The starting design was a 79-residue minibinder against a pectinesterase inhibitor domain from Macleaya cordata. All structures and binding effects described here are computed estimates, which only experiments could confirm.

Target: MMIGKNDFASARDVTNKAIAIDVNLVVVNQVCSLTKNRNFCTGILNSNPSPSLDVLGNIISNEIQISATRTLNVIRLNLLPKASTAQKGHLTYCQGRYESSLFDNGRIIPKYAANDYNGAKKMALIAENYGTQCENSFKSPPAGASPLTKENHELSDLFDIFVAICTLLLHHHL

Starting design: MSSEAKRRMMEELLASLEEQLRRARDLDEAEDVVQMFNSLIVDASPFLDAATMDAYLRRFQEIVVRFVKENRRRRRRRR

This is the structural model for those sequences.
């Protein structure tokens, strides 16, 4: 029975993985300490581990794209066709907010890839309000319960994480 | 439409968008391609499962990052 070589190689592999995990956790903690919803931030970033702030920003802009596309289609295909008269105006307004989210994220992606973190951040600061604007529409007459509260908070939290990443990248380039 | 035909159609559309990105002269032209992809994926997403949609979104973003960085280096060298 060969003991030692496999044990030594296995121990080195475990040690190297532990070091990589620790570096990722430092970066995730830096980013998420700047966000309003730390638990959401750590959950998203730990599901997509990377030691690079630049890569994490690409991951978050992609998560924005996924979330906003999915929610836009829920509004267009499921909610609006079945909407009561009272809900239709709010859902149409929310459709516009999610269309704006995708349009702004489509401008963010190439700016971010070109290292224009300030330009990308400025746009994300505006866009992080779009989910809240959708949610708040349902508080105006005719008032009712929002069917999009989870999606609206997720969109806002995603843009907040992206802003945090750009903020850290701008400090590293000062 | 069969699963194979849908996949082939998406691959052809992605190849076309990749070629347009390769020809993009500035960030505004790159943005135009990104907005075309956004429209395509919104229209296609009801027919895609979540994992497939995620994979196309991640792949396309990697393509954008690659060509934006490559085009900046090429323009710098050709001055």
């Amino acid at each position: 029975m060969m003991i030692g070589k496999n044990d030594f190689a296995s121990a080195r592999d475990v040690t190297n993985k532990a070091i990589a995990i620790d570096v990722n956790l430092v970066v995730v903690n830096q980013v998420c300490s700047l966000t309003k919803n730390r638990n959401f931030c750590t959950g998203i970033l730990n599901s997509n581990p990377s030691p690079s702030l630049d890569v994490l920003g690409n991951i978050i802009s992609n998560e924005i794209q996924i979330s906003a596309t999915r929610t836009l289609n829920v509004i267009r295909l499921n909610l609006l066709p079945k909407a009561s008269t009272a809900q239709k105006g709010h859902l149409t307004y929310c459709q516009g907010r999610y269309e704006s989210s995708l349009f702004d994220n489509g401008r963010i992606i190439p700016k971010y890839a070109a290292n224009d973190y300030n330009g990308a951040k400025k746009m994300a600061l505006i866009a992080e309000n779009y989910g809240t604007q959708c949610e708040n529409s349902f508080k105006s007459p005719p008032a009712g319960a929002s069917p999009l509260t989870k999606e609206n908070h997720e969109l806002s939290d995603l843009f907040d994480i992206f802003v945090a990443i750009c903020t850290l990248l701008l400090h590293h380039h000062l | 439409m069969s699963s194979e035909a849908k996949r082939r159609m998406m691959e052809e559309l992605l190849a076309s968008l990749e070629e347009q990105l390769r020809r993009a002269r500035d960030l505004d032209e790159a943005e135009d391609v990104v907005q075309m992809f956004n429209s395509l994926i919104v229209d296609a997403s009801p027919f895609l499962d979540a994992a497939t949609m995620d994979a196309y979104l991640r792949r396309f973003q990697e393509i954008v990052v690659r060509f934006v960085k490559e085009n900046r280096r090429r323009r710098r060298r050709r001055r």

The binder laid its second and third helices across a largely helical face of the target. On helix 2, E31 formed a salt bridge with target R107, while Q35, N38 and S45 hydrogen-bonded to target F103, Q65 and N73, respectively. On helix 3, M53, D54 and L57 gathered around target I66, and Q61 hydrogen-bonded to target N58, S61 and N62. Further along, binder V64, V65, V68 and R72 covered target I109, A113 and A114. All edits refer to binder positions.

## Design 1

Combining E31R, I41L, D54V and R72P was predicted to impair binding severely. No reliable pose emerged, so only the old contacts offered clues. E31R put a positive charge where glutamate had paired with target R107, and R72P placed a helix-breaking proline where arginine had bonded to the backbone of target A114. Either could have contributed.

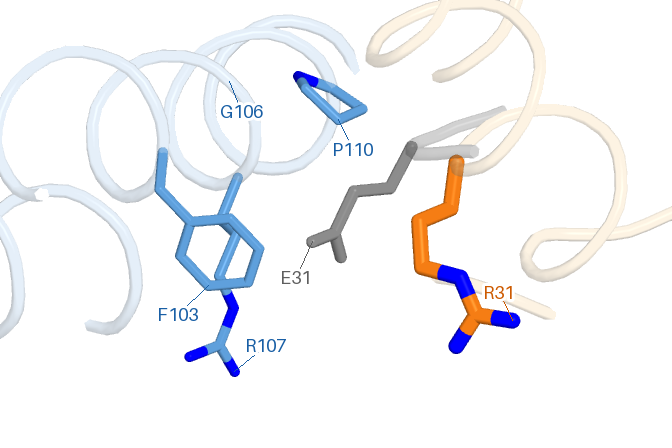
E31R overlaid on the earlier pose near target F103, G106, R107 and P110, with the old side chain gray, the new one orange and target residues blue. In every panel, a dashed line is a polar contact in that particular model; a bond that most other predictions lack is treated as absent in the text.

## Design 2

With R7H and L57T, predicted affinity rose. Position 7, on helix 1, made no lasting target contact before or after. T57 packed against target Q65 and I66 as leucine had, and binder Q61 gained contact with target I109. A smaller, partly polar side chain may have suited this mixed surface, although the edits were not separated. Both were carried forward in the best design so far.

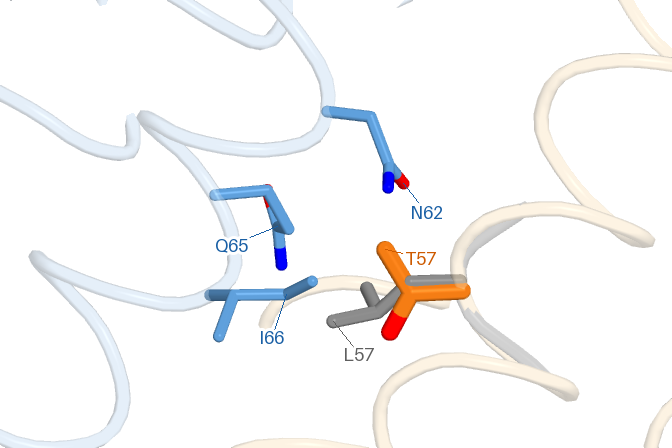
L57T beside target N62, Q65 and I66.

## Design 3

E31F and I41L left predicted affinity about the same. F31 gave up the salt bridge but lay against target F103, G106 and R107, so aromatic packing may have compensated for the lost charge pair. L41 settled more closely on target T69, while binder Q35 lost its hydrogen bond to the target backbone. Neither edit was kept.

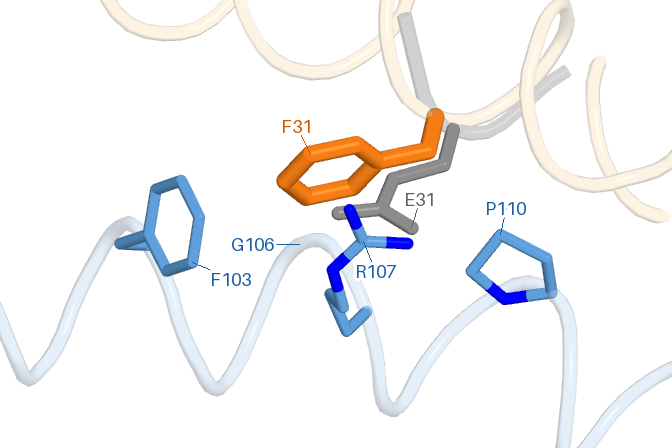
E31F with target F103, G106, R107 and P110.

## Design 4

The pair L27I and V64A was expected neither to help nor to hurt, and was not retained. I27 covered target P110 and A114 just as its isomer leucine had. V64 had only grazed target I109, so shortening it to alanine probably sacrificed little.

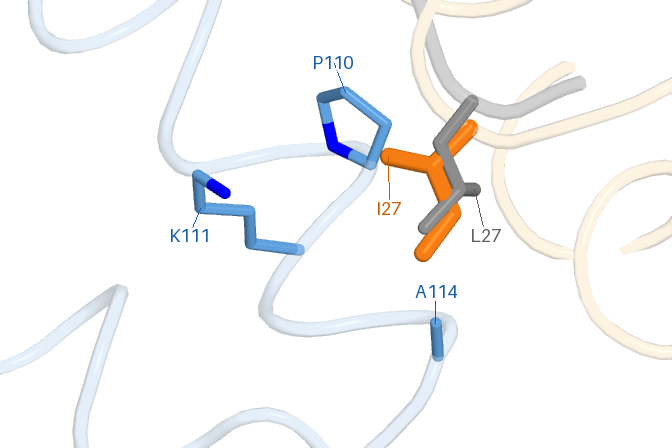
L27I near target P110, K111 and A114.

## Design 5

After E31D, V34A, R58Q and V64F, the modelled interaction became much weaker. The binder could not be placed with confidence, leaving the cause uncertain. Aspartate shortened the acid that had reached target R107, alanine trimmed the side chain resting on target G106, and phenylalanine added considerable bulk near target I109.

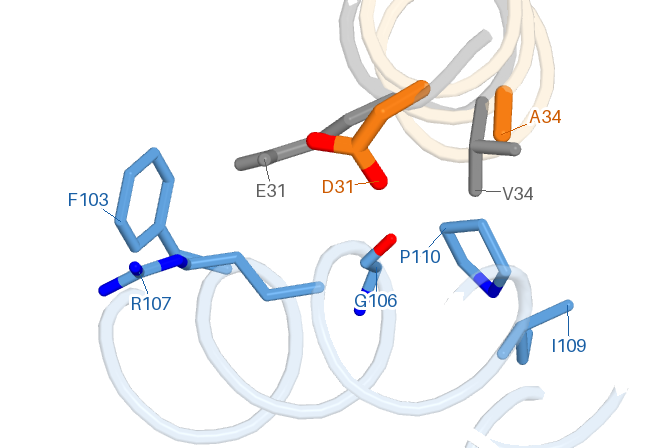
E31D and V34A overlaid on the earlier pose, with target F103, G106, R107, I109 and P110.

## Design 6

I41R with S45N, both on helix 2, was expected to hurt binding badly. No dependable pose was found. I41 had brushed target Q65 and T69, and S45 had hydrogen-bonded to target N73. A long, charged arginine or the larger asparagine may have been hard to accommodate between the helices.

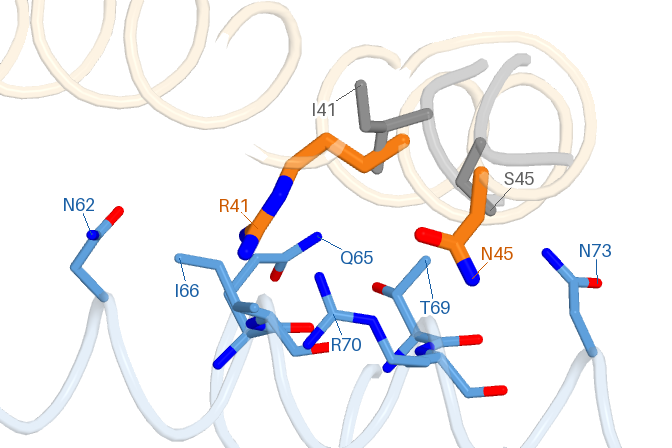
I41R and S45N overlaid on the earlier pose, with target Q65, T69, R70 and N73.

## Design 7

Four edits on helix 3, M53I, Q61N, V68F and R72Y, lowered predicted affinity. N61 still bonded to target N62 but lost target N58, S61 and I109, suggesting that asparagine was too short to span this polar site. I53 lost methionine's contacts with target I66 and R70. F68 and Y72 kept their predecessors' partners, although binder V65 came away from target A113.

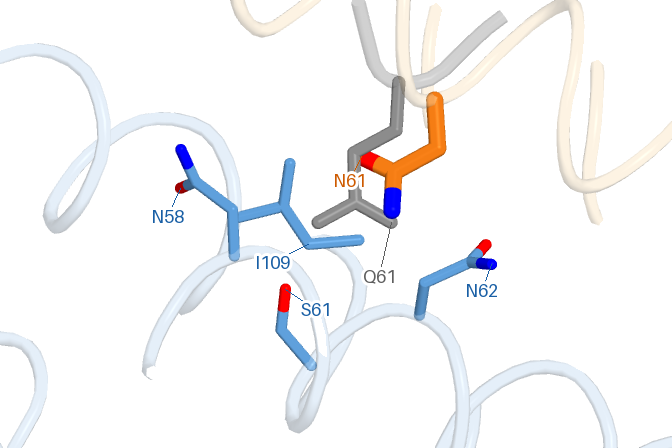
Q61N among target N58, S61, N62 and I109.

## Design 8

Q35L, I41V, S45A and R72A together made little difference to predicted binding and were set aside. L35 still packed on target F103 and G106 without its hydrogen bond, A45 could no longer bond to target N73, and A72 fell short of target A114. Those interactions may have been dispensable, or offset by a new salt bridge from binder E31 to target K111.

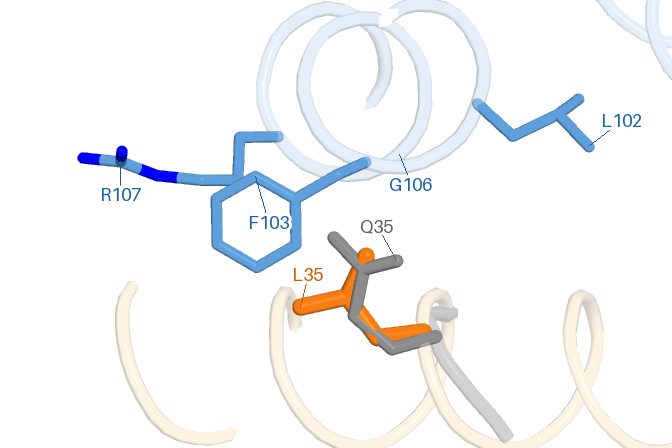
Q35L beside target L102, F103, G106 and R107.

## Design 9

With Q35L, S45T, V68R and R72Q, the modelled interface deteriorated sharply, and no credible pose remained. Q35L had been tolerated in design 8, which pointed toward the other edits. V68R was a plausible cause, since it brought a long, charged side chain to the nonpolar patch of target P110, A113 and A114.

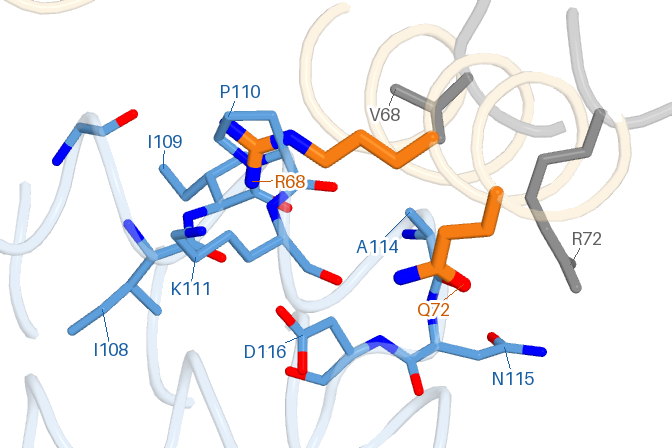
V68R and R72Q overlaid on the earlier pose, with target I109, P110, K111, A114 and N115.

## Design 10

P46G and A50I left the modelled interaction about as strong as before and were not adopted. Glycine gave up the proline ring's packing on target N73 and L77, while the longer I50 rested against target R70, which alanine had hardly reached. The loss and gain may have balanced.

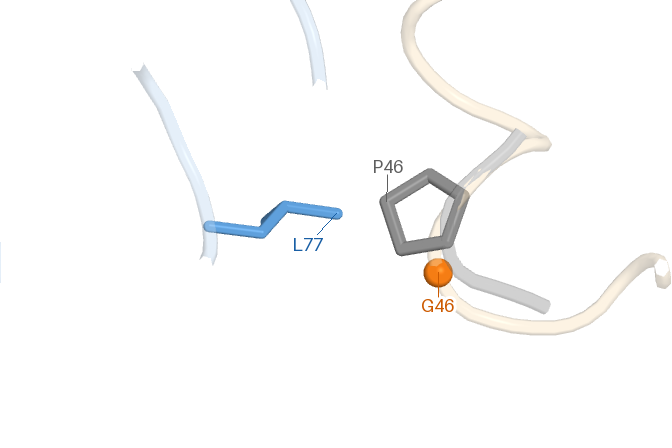
P46G near target L77, with the earlier binder overlaid on the new pose.

## Design 11

Introducing M53I, V65I, V68Y and R72Y made predicted affinity fall steeply. Y68 kept target P110 but lost A113 and A114, and I65 moved from target A113 to N58. I53 made no stable contact, while Y72 stayed on target A114. The larger side chains at 65 and 68 may have prevented helix 3 from lying close to the target's alanines.

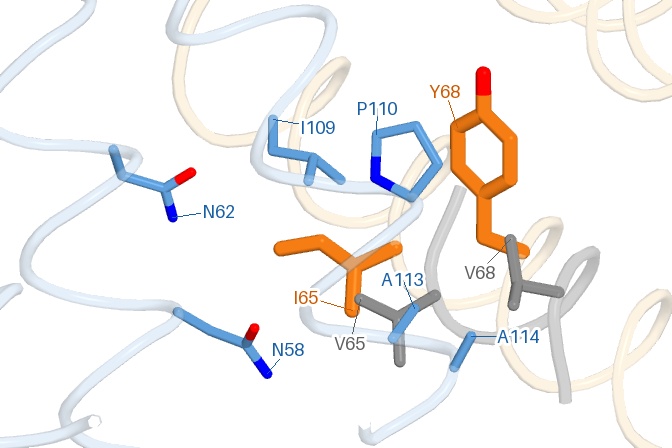
V68Y and V65I with target N58, I109, P110, A113 and A114.

## Design 12

L27V and V64M were predicted to impair binding. The shorter V27 retained target P110 but lost A114. M64 spread over target I109, P110 and A113, while binder Q61 lost its packing on I109. Methionine may have crowded its neighbor, so its wider contact was not necessarily a better fit.

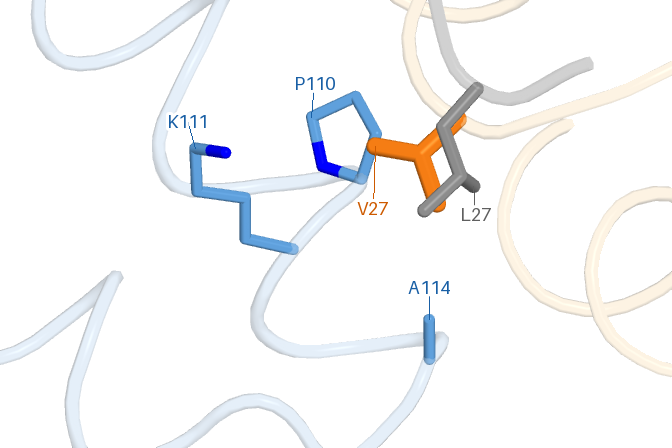
L27V near target P110, K111 and A114.

## Design 13

With M53G, R59Q, Q61H and N71F, the modelled interface improved. H61 preserved glutamine's hydrogen bonds to target S61 and the backbone of N58 and N62, and added packing on N58. Its ring, both flat and polar, may have suited that site. G53 gave up target I66 and R70, and positions 59 and 71 remained out of contact. Binder E31 switched its salt bridge from target R107 to K111. No single edit could be credited, and all four passed into the best design so far.

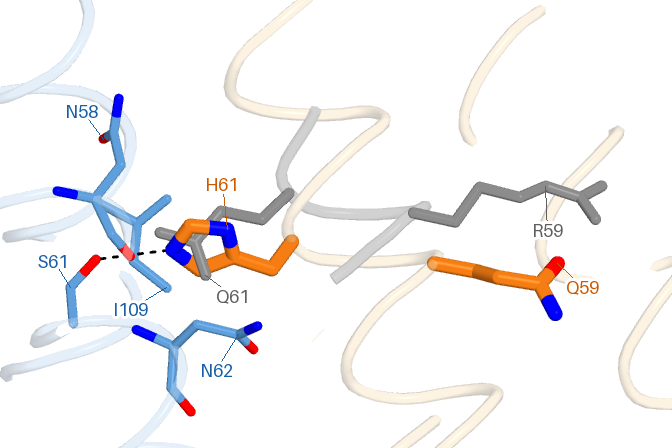
Q61H and R59Q, with target N58, S61, N62 and I109.

## Design 14

L40R and E70A had no clear effect on predicted affinity and were dropped. Neither position held a contact with the target before or after, which probably explained why the added positive charge mattered little.

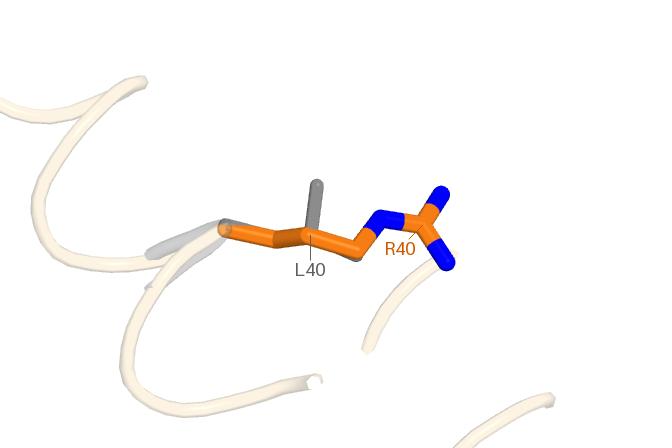
L40R, with no target residue close enough to draw.

## Design 15

The set E12D, A50I, T57A and V64I made the modelled interaction far weaker. A57 only skimmed target N62 and I66, where threonine had packed against Q65 and I66, and may have been too small. I64 kept valine's contacts with target I109 and P110, though its extra bulk could also have mattered. D12 stayed away from the target, and I50 scarcely met target R70.

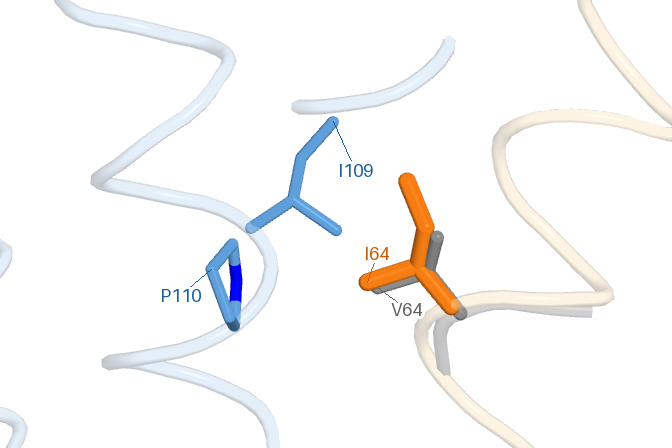
V64I against target I109 and P110.

## Design 16

Predicted binding held level with Q35L and E70A, and neither was carried forward. L35 packed on target F103 and R107 as glutamine had, but without the backbone hydrogen bond, while position 70 stayed out of contact. As in design 8, packing seemed sufficient at position 35.

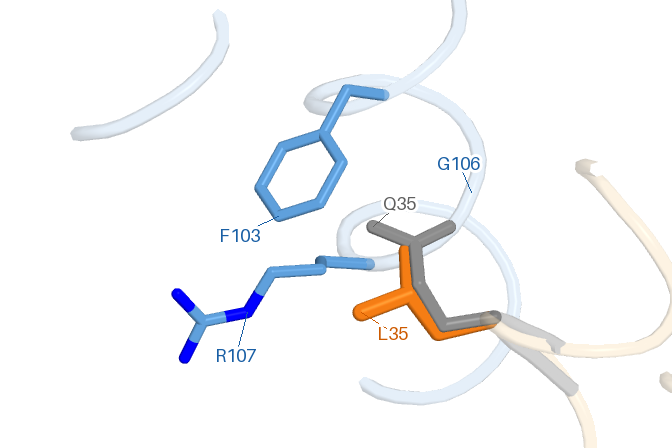
Q35L beside target F103, G106 and R107.

## Design 17

D26S, in a loop, and F37Y, on helix 2, left the modelled interface neither better nor worse. Neither position engaged the target in either form, consistent with the lack of effect, and the edits were not kept.

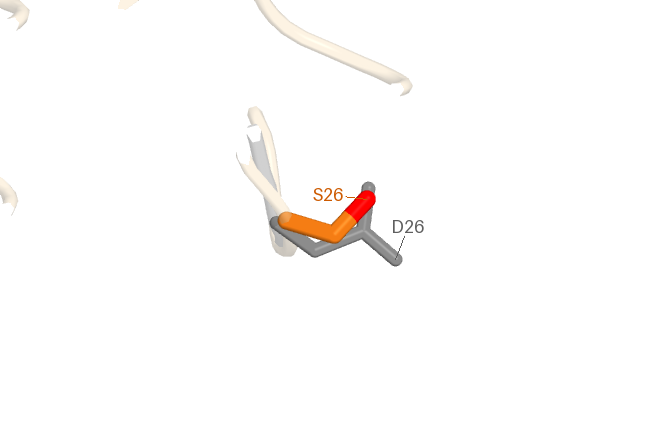
D26S, with no target residue near enough to show.

## The final design

Design 13 was the best overall, carrying R7H, M53G, L57T, R59Q, Q61H and N71F. Its interface was modelled with confidence, and its predicted binding was far better than that of the starting design.

Final design: MSSEAKHRMMEELLASLEEQLRRARDLDEAEDVVQMFNSLIVDASPFLDAATGDAYTRQFHEIVVRFVKEFRRRRRRRR

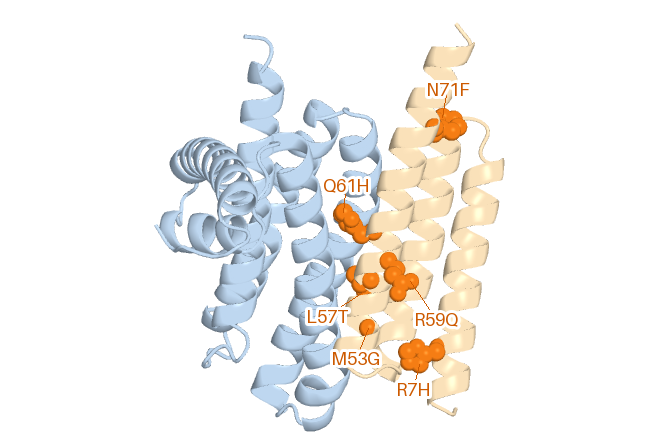
The final complex, with the target pale blue, the binder pale orange and side chains that differ from the start as orange spheres.

## What the predictions favored

Because edits came in groups, these preferences remain inferences. At the center of helix 3, the predictions favored threonine at binder position 57 against target Q65 and I66. Position 61 suited a polar side chain able to span target N58, S61 and N62, with histidine or glutamine preferred to asparagine. Compact valines at binder 64, 65 and 68 fitted the nonpolar patch of target I109, P110, A113 and A114.

On helix 2, the favored arrangement had binder N38 bonding to target Q65 and the L102 backbone, glutamine or leucine at 35 covering target F103, and a small serine or alanine at 45 facing target N73. Complementary charges completed the final interface: binder E31, D32 and D54 paired with target K111, R107 and R70, and binder R58 and K69 with target E63 and D54. Phenylalanine was also tolerated at 31.

The clearest thing to avoid was bulk, since every design that enlarged binder 64, 65 or 68 had weaker predicted binding. Enlarging 45, shrinking 57 to alanine, placing arginine at 31 or 41, and putting proline at 72 each accompanied large predicted losses and were also best avoided.